# Fitting a minibinder to a charged protein surface

How does a small protein grip a surface where acids, bases and greasy side chains lie close together? Burying a polar group costs it its water, so a binder has to supply a replacement partner while also covering the nonpolar patches. That is the problem at this site on a pyridoxamine 5'-phosphate oxidase N-terminal domain-containing protein from Eubacteriales.

Target sequence: MMDELMELLKARPTMYLATVEGYCPRVRPVNHYMIYKGYFYLALCKDKEAYKQLLDNTNLELCVALGEESFLRIQGTVNFDRSPETYAAVYEAMPDLKEAYKADSGKHLALIYLDHISAVLFDRQDEGKVLAKF

Starting binder, 75 residues in four helices: MTDEERALALMREQGGGNDPDLLEAFKEVARRYPELSVEVAVVAARRVVGYPLEPDEDVDVIVEEVLEDRRRFRR

Predicted starting complex, target first:
């Protein structure tokens, strides 16, 4: 199940991350994510509003268009990972993050991973194929 | 059911149920602010764990910020 999700996302297309602020939806593009040790990880800037919104309400959804009227929806709740091991793995996989978040950048990176994940692929018939659910 | 048991149930549902730093932050917030609901104290605990790069940032400042933000978005 995670193998098909990994294949669809290997080009790392831009996703749109939905969060909640109070009773309002908020949305922005995200580009830094990976599957690591069986979990879907996002890398977020602590100084942006999305991170604070996820601290306040851990529910999120991601949407990505895959072409030919296909799209993927990923839903879940957020866990925060502060381990140096995970940061090292993320920087190895996405070296542009390492440069962007170097010590003198003034930026602070958070790593989150999804629990209660539901990943569903919708095609032209909009029938929904479950790719991951746990 | 105790407040700690309720907090662990929320964390399992919302994320962070296996995070000992989050649980410790919840206990500190709940001890200092027994009037907060478990739900609000868990939110504050997430900010305590997740926001400061320095582990000694003042919990009282964080709780005040949570309460101010919730007043702002209560429409």
């Amino acid at each position: 199940m995670m193998d098909e999700l990994m294949e669809l996302l290997k080009a790392r297309p831009t996703m749109y991350l939905a969060t909640v602020e109070g009773y309002c939806p908020r949305v922005r593009p995200v580009n830094h994510y990976m599957i690591y040790k069986g979990y879907f990880y996002l890398a977020l800037c602590k100084d942006k509003e999305a991170y604070k919104q996820l601290l306040d309400n851990t529910n999120l959804e991601l949407c990505v268009a895959l072409g030919e009227e296909s799209f993927l929806r990923i839903q879940g709740t957020v866990n925060f990972d502060r381990s140096p091991e995970t940061y090292a793995a993320v920087y190895e996989a996405m070296p542009d993050l390492k440069e962007a978040y170097k010590a003198d950048s003034g930026k602070h990176l958070a790593l989150i991973y999804l629990d209660h994940i539901s990943a569903v692929l919708f095609d032209r018939q909009d029938e929904g194929k479950v790719l991951a659910k746990f | 059911m105790t407040d700690e048991e309720r907090a662990l149930a929320l964390m399992r549902e919302q994320g962070g149920g296996n995070d000992p730093d989050l649980l410790e932050a919840f206990k500190e917030v709940a001890r200092r602010y027994p009037e907060l609901s478990v739900e609000v104290a868990v939110v504050a605990a997430r900010r305590v764990v997740g926001y400061p790069l320095e582990p000694d940032e003042d919990v009282d400042v964080i709780v005040e910020e949570v309460l101010e933000d919730r007043r702002r978005f209560r429409r």

All structures and binding outcomes here are computed, not measured. Each round tests one or more substitutions on the incumbent, the best design so far.

## The binder's tail and helix 3

Round 1. Is the F73Y+R75P variant going to bind the target worse?

Prediction: no, better, and it becomes the incumbent. In the binder's tail, Tyr73 rests against the target's Glu21 and Gly22, as Phe73 did. Pro75 settles on the target's Tyr23, which Arg75 only grazed. Proline rings often sit well on aromatic rings, but the two substitutions arrive together, so neither can claim the gain.

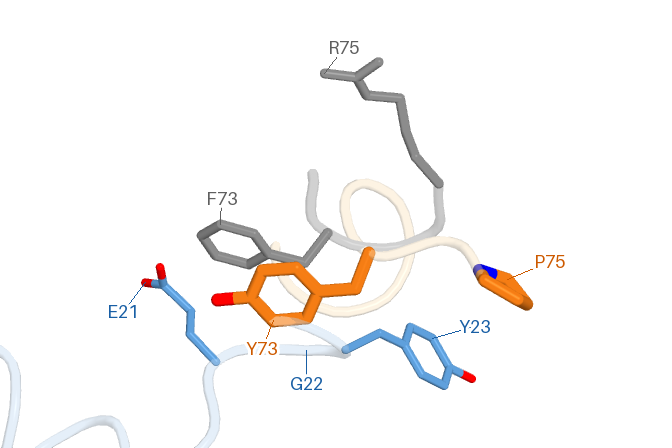
F73Y+R75P beside the target's Glu21, Gly22 and Tyr23, with old side chains gray, new ones orange and target residues blue. Each close-up shows one of several predicted models, with close polar atoms joined by dashes; the discussion ignores those that don't recur across predictions.

Round 2. Could you tell me whether R46F improves affinity for the target?

Prediction: no, affinity drops sharply. Arg46, on the binder's helix 3, lies against the target's Leu55 and Thr58 and hydrogen bonds to the Leu55 backbone. With phenylalanine, no reliable pose emerges. The ring offers nonpolar surface but no hydrogen-bond donor, a plausible cause.

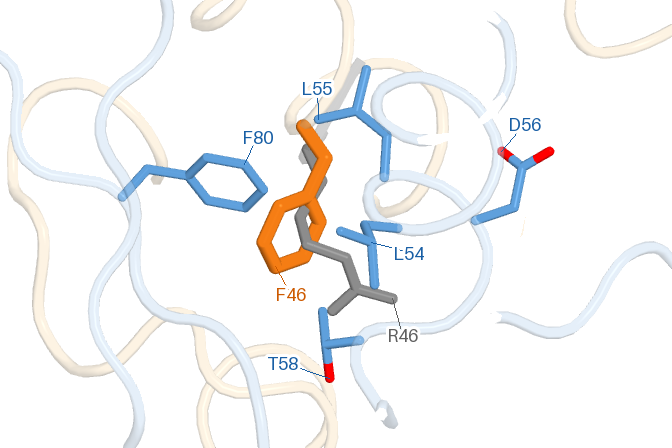
R46F near the target's Leu55, Thr58 and Phe80.

Round 3. What is your call on Q14Y+R47D: keep, cut or indifferent?

Prediction: cut; binding worsens greatly, and the binder's placement becomes uncertain. In the incumbent, Gln14 on helix 1 makes a backbone hydrogen bond to the target's Thr58. The binder's Arg47 leans on the target's Lys52, despite their like charges, and forms a salt bridge with its Asp56. Aspartate would turn that bridge into repulsion, though the tyrosine may also contribute.

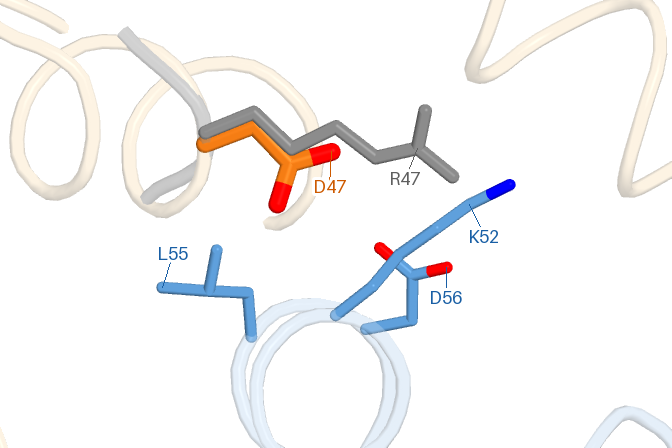
R47D, with the variant laid onto the earlier pose, near the target's Lys52, Leu55 and Asp56.

Round 4. Will D19N+R46F bind the target worse?

Prediction: yes, far worse, with no dependable pose. Asparagine removes the charge that the binder's loop residue Asp19 uses to pair with the target's Arg82. Since R46F is already very damaging alone, this round says little about position 19.

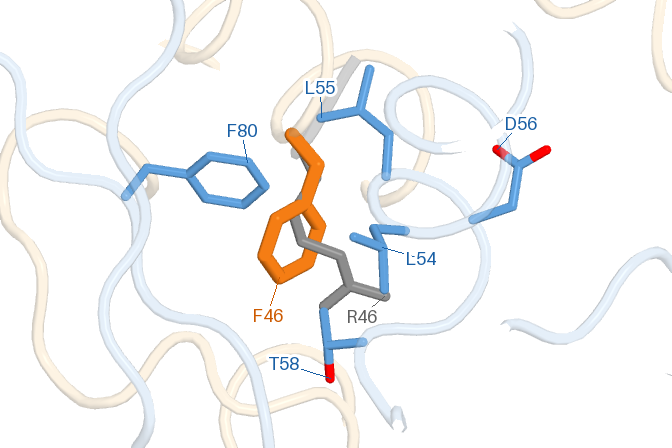
R46F near the target's Leu54, Leu55 and Thr58.

## Side chains on helices 1, 2 and 4

Round 5. Does Q14M improve this binder's affinity?

Prediction: no, affinity drops. The binder's Met14 retains the backbone hydrogen bond to the target's Thr58. Elsewhere, the binder's Arg72 no longer sits close to the target's Lys52, which should if anything relieve repulsion. These contacts leave the loss unexplained.

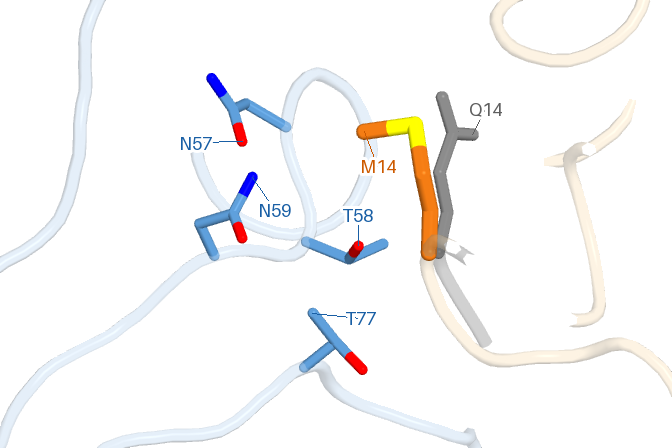
Q14M near the target's Asn57, Thr58, Asn59 and Thr77.

Round 6. Keep, cut or indifferent for D69K?

Prediction: cut; binding is much weaker. Asp69, on the binder's helix 4, forms a salt bridge with the target's Lys52 while sitting near its Asp56. Lysine might seem a good partner for Asp56, yet the variant finds no convincing pose. The attraction to Lys52 probably matters more than the unfavorable acidic neighbor.

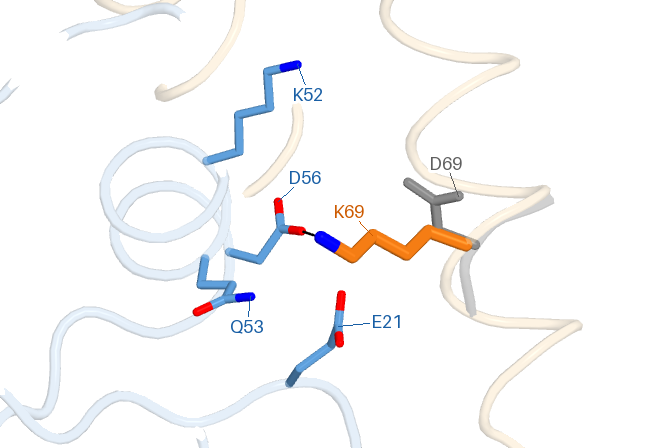
D69K near the target's Lys52, Gln53 and Asp56.

Round 7. Is D21S going to bind worse?

Prediction: yes, worse. Asp21, on the binder's helix 2, joins Asp19 in pairing with the target's Arg82. The short, neutral serine hardly reaches that arginine, and losing the salt bridge is the likely cost.

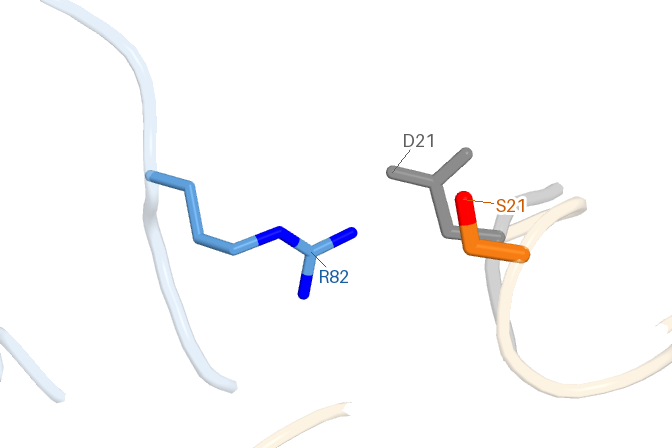
D21S beside the target's Arg82.

Round 8. Can you say whether R12Q improves affinity?

Prediction: no, affinity is about steady, and the incumbent stays. Position 12, on the binder's helix 1, hydrogen bonds to the target's His116 through its backbone. Glutamine does this too, so the arginine side chain seems to add little.

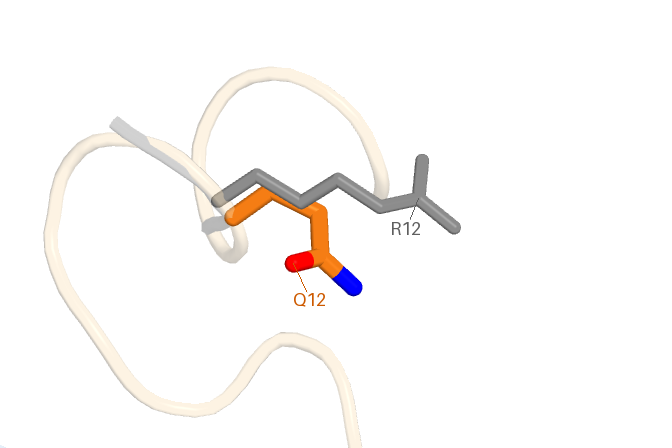
R12Q, with no target residue close enough to draw.

Round 9. Give me a call on Q14E: keep, cut or indifferent?

Prediction: cut; binding worsens. The binder's Glu14 holds the backbone hydrogen bond to the target's Thr58 and adds packing against it, while the binder's Arg72 again loses its proximity to the target's Lys52. Neither change explains the decline. Glutamine's neutral amide may offer something that both methionine and glutamate lack.

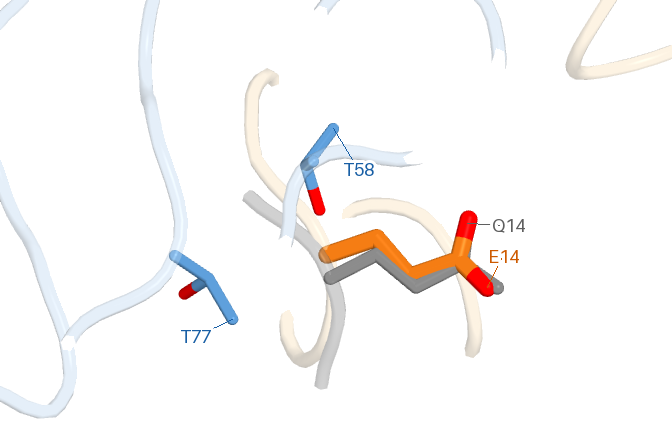
Q14E near the target's Thr58 and Thr77.

Round 10. Will the V61R variant bind worse?

Prediction: no, better, and V61R joins the incumbent. Neither valine nor arginine at this position on the binder's helix 4 makes lasting contact with the target, and the binder's Arg12 even loses its backbone hydrogen bond to the target's His116. The contacts offer no reason for the gain. An indirect effect on the binder's fold or charge is possible.

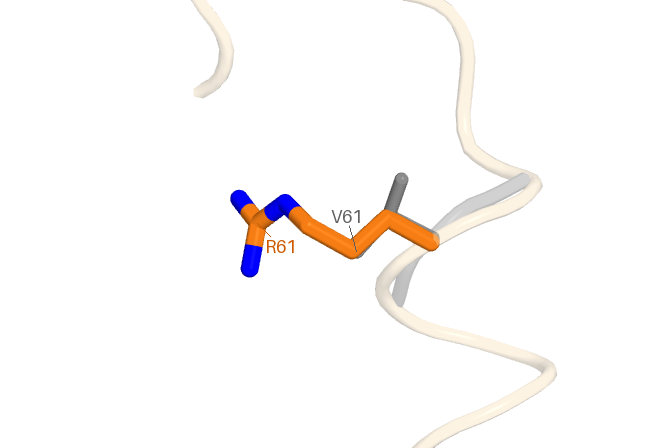
V61R, with no target residue near enough to show.

## Around the target's Leu55, Thr58 and Arg82

Round 11. Would you expect R47H to improve affinity?

Prediction: no, affinity drops. The binder's His47 touches the target's Lys52 and Leu55 and escapes the like-charge pairing, but offers the target's Asp56 only a hydrogen bond in place of a salt bridge. The binder's Val43 also loses contact with Asp56, while its Tyr73 gains a hydrogen bond to the target's Glu21. Together with round 3, this suggests that a full positive charge suits position 47.

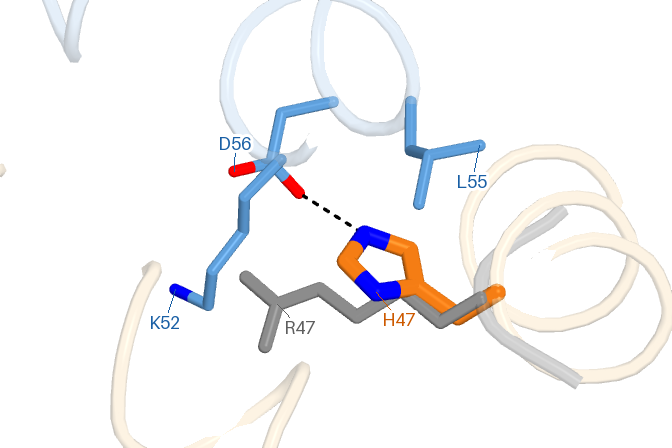
R47H beside the target's Lys52, Leu55 and Asp56.

Round 12. Is R46V one to keep, one to cut, or a matter of indifference?

Prediction: cut; binding worsens severely, and no trustworthy pose remains. Valine is small where phenylalanine is large, so excess bulk cannot be the whole problem at the binder's position 46. Neither side chain can donate a hydrogen bond to the target's Leu55 backbone.

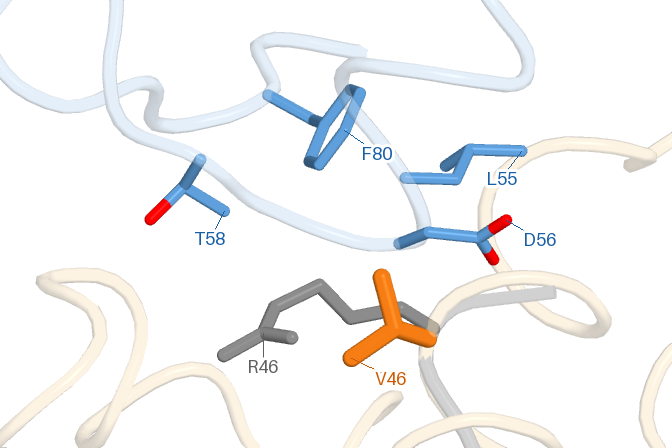
R46V near the target's Leu55, Asp56, Thr58 and Phe80.

Round 13. Is the D21N variant going to bind worse?

Prediction: yes, worse. The binder's Asn21 is close to aspartate in shape but uncharged, and it only brushes the target's Arg82. Other binder contacts go too: Val49 leaves Arg82, and Arg46 and Gly50 lose their hydrogen bonds to the target's Leu55 and Lys46, respectively. As with serine, the missing charge is the likely cause.

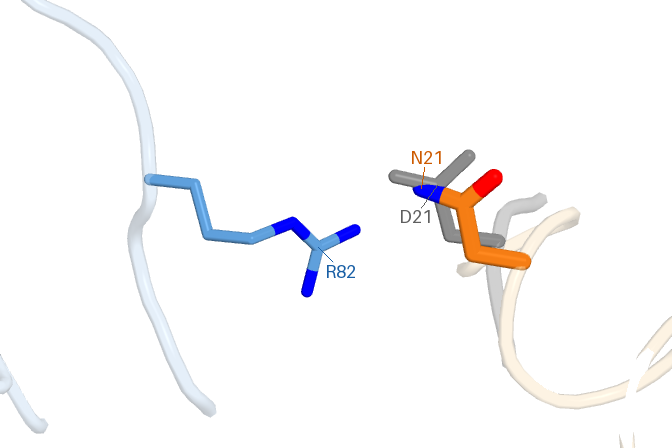
D21N beside the target's Arg82.

Round 14. Could you tell me whether Q14E improves affinity now that the incumbent carries V61R?

Prediction: no, affinity drops, this time steeply. The binder's Glu14 again keeps the backbone hydrogen bond and packs against the target's Thr58, so the contacts do not account for the penalty. Its direction holds in both backgrounds, although its size differs.

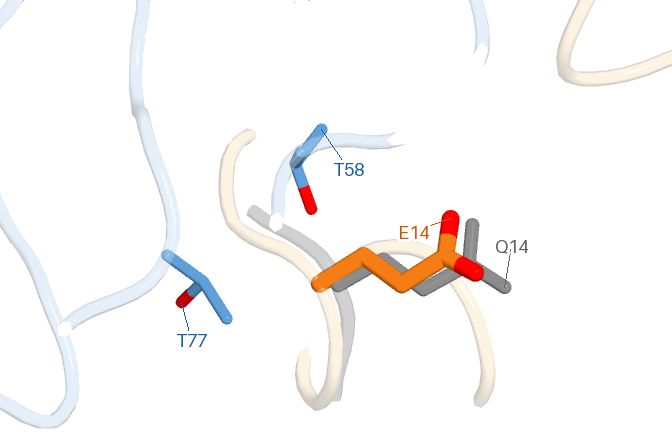
Q14E beside the target's Thr58 and Thr77.

Round 15. What is your call on R12M+R46H?

Prediction: cut; binding is far weaker, with no well-defined pose. The binder's Arg12 has only marginal contact with the target's His116 in this incumbent, so suspicion falls on position 46, though the pair is not separated. Histidine can donate a hydrogen bond, but may be too short to reach the target's Leu55 backbone.

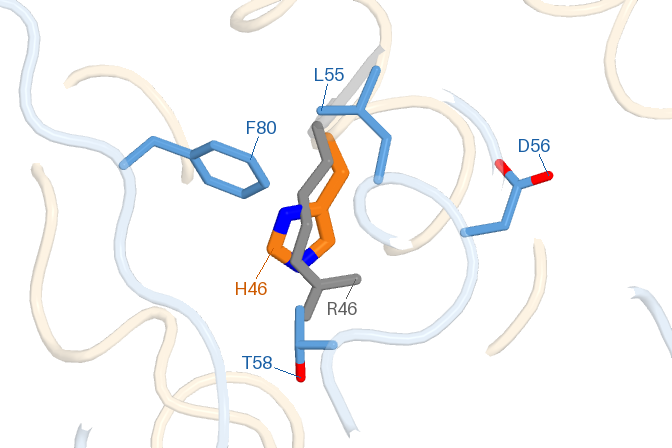
R46H near the target's Leu55, Thr58 and Phe80.

## The binder's loops and neighboring helices

Round 16. Will E13N+G15Q bind the target worse?

Prediction: yes, far worse. The binder's Glu13 and Gly15 only skim the target, around its Thr77. Asn13 remains peripheral, while Gln15 meets the target's Tyr39. The binder's Gln14 now lies against the target's Asp115, and two backbone hydrogen bonds vanish, from the binder's Gln14 and Gly16 to the target's Thr58 and Asn79. Replacing a flexible glycine may displace this loop, but either substitution could be responsible.

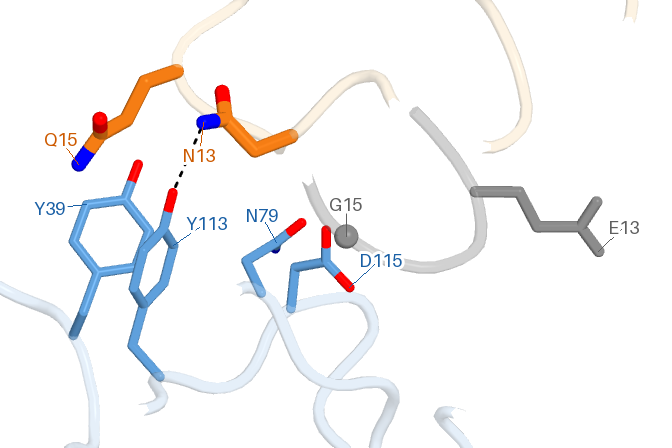
E13N+G15Q, with the old binder laid onto the new pose, near the target's Tyr39, Asn79, Tyr113 and Asp115.

Round 17. Does P52D improve the binder's affinity?

Prediction: yes, affinity improves greatly, and this becomes the incumbent. Pro52, in the binder's loop after helix 3, has no consistent target contact, whereas aspartate forms a salt bridge with the target's Lys46. The binder's Tyr51 gives up its packing and hydrogen bond to that lysine, and its Asp21 gains packing on the target's Arg82. The new charge pair probably outweighs what is lost.

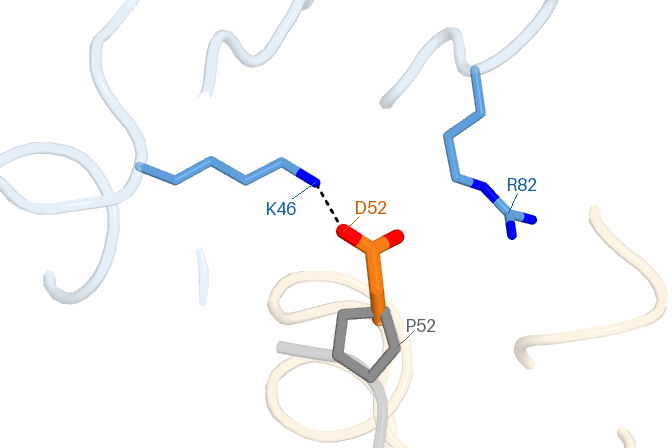
P52D near the target's Lys46 and Arg82.

Round 18. Keep, cut or indifferent for R46F, now alongside P52D?

Prediction: cut; binding worsens greatly. This time the binder has a pose to inspect. Its Phe46 covers the target's Leu55, Thr58 and Phe80 just as arginine does, but lacks the hydrogen bond to the Leu55 backbone. The binder's Gln14 gains packing on Thr58 and its Gly15 a backbone hydrogen bond to the target's Asn79, without making up the deficit. Packing alone appears insufficient here.

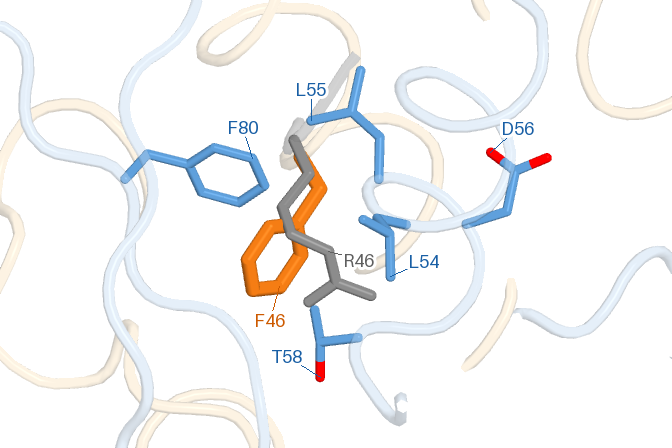
R46F beside the target's Leu55, Thr58 and Phe80.

## What this surface asks of a binder

The best design carries F73Y+R75P+V61R+P52D. Its modelled interface is confident, and it is predicted to bind far better than the starting design.

Final sequence: MTDEERALALMREQGGGNDPDLLEAFKEVARRYPELSVEVAVVAARRVVGYDLEPDEDVDRIVEEVLEDRRRYRP

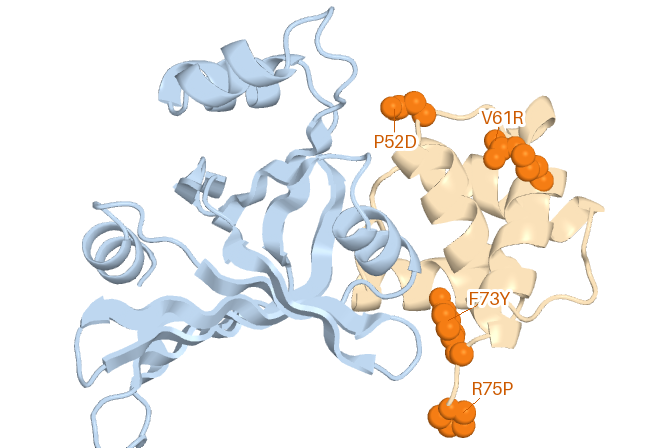
The final complex, with the target pale blue, the binder pale orange and the side chains that differ from the start as orange spheres.

The predictions favor arginine at binder position 46, long enough to lie across the target's Leu55, Thr58 and Phe80 while donating a backbone hydrogen bond. They also favor matched charges: the binder's Arg47 against the target's Asp56, and its Asp21, Asp52 and Asp69 against the target's Arg82, Lys46 and Lys52, respectively. The binder's Asp19 also pairs with Arg82, but is never tested alone.

At the edges, the favored design keeps Gln14 and the glycine-rich loop, whose backbones meet the target's Thr58 and Asn79, and lays Tyr73 and Pro75 over the target's Glu21 to Tyr23. Arg61 helps for reasons the contacts do not reveal, and position 12 tolerates glutamine.

The predictions argue against neutralizing or reversing the paired charges, even to relieve a nearby like charge. They also discourage replacing the binder's Gln14 with methionine or glutamate, or trading its Arg46 for a side chain that supplies packing without the hydrogen bond.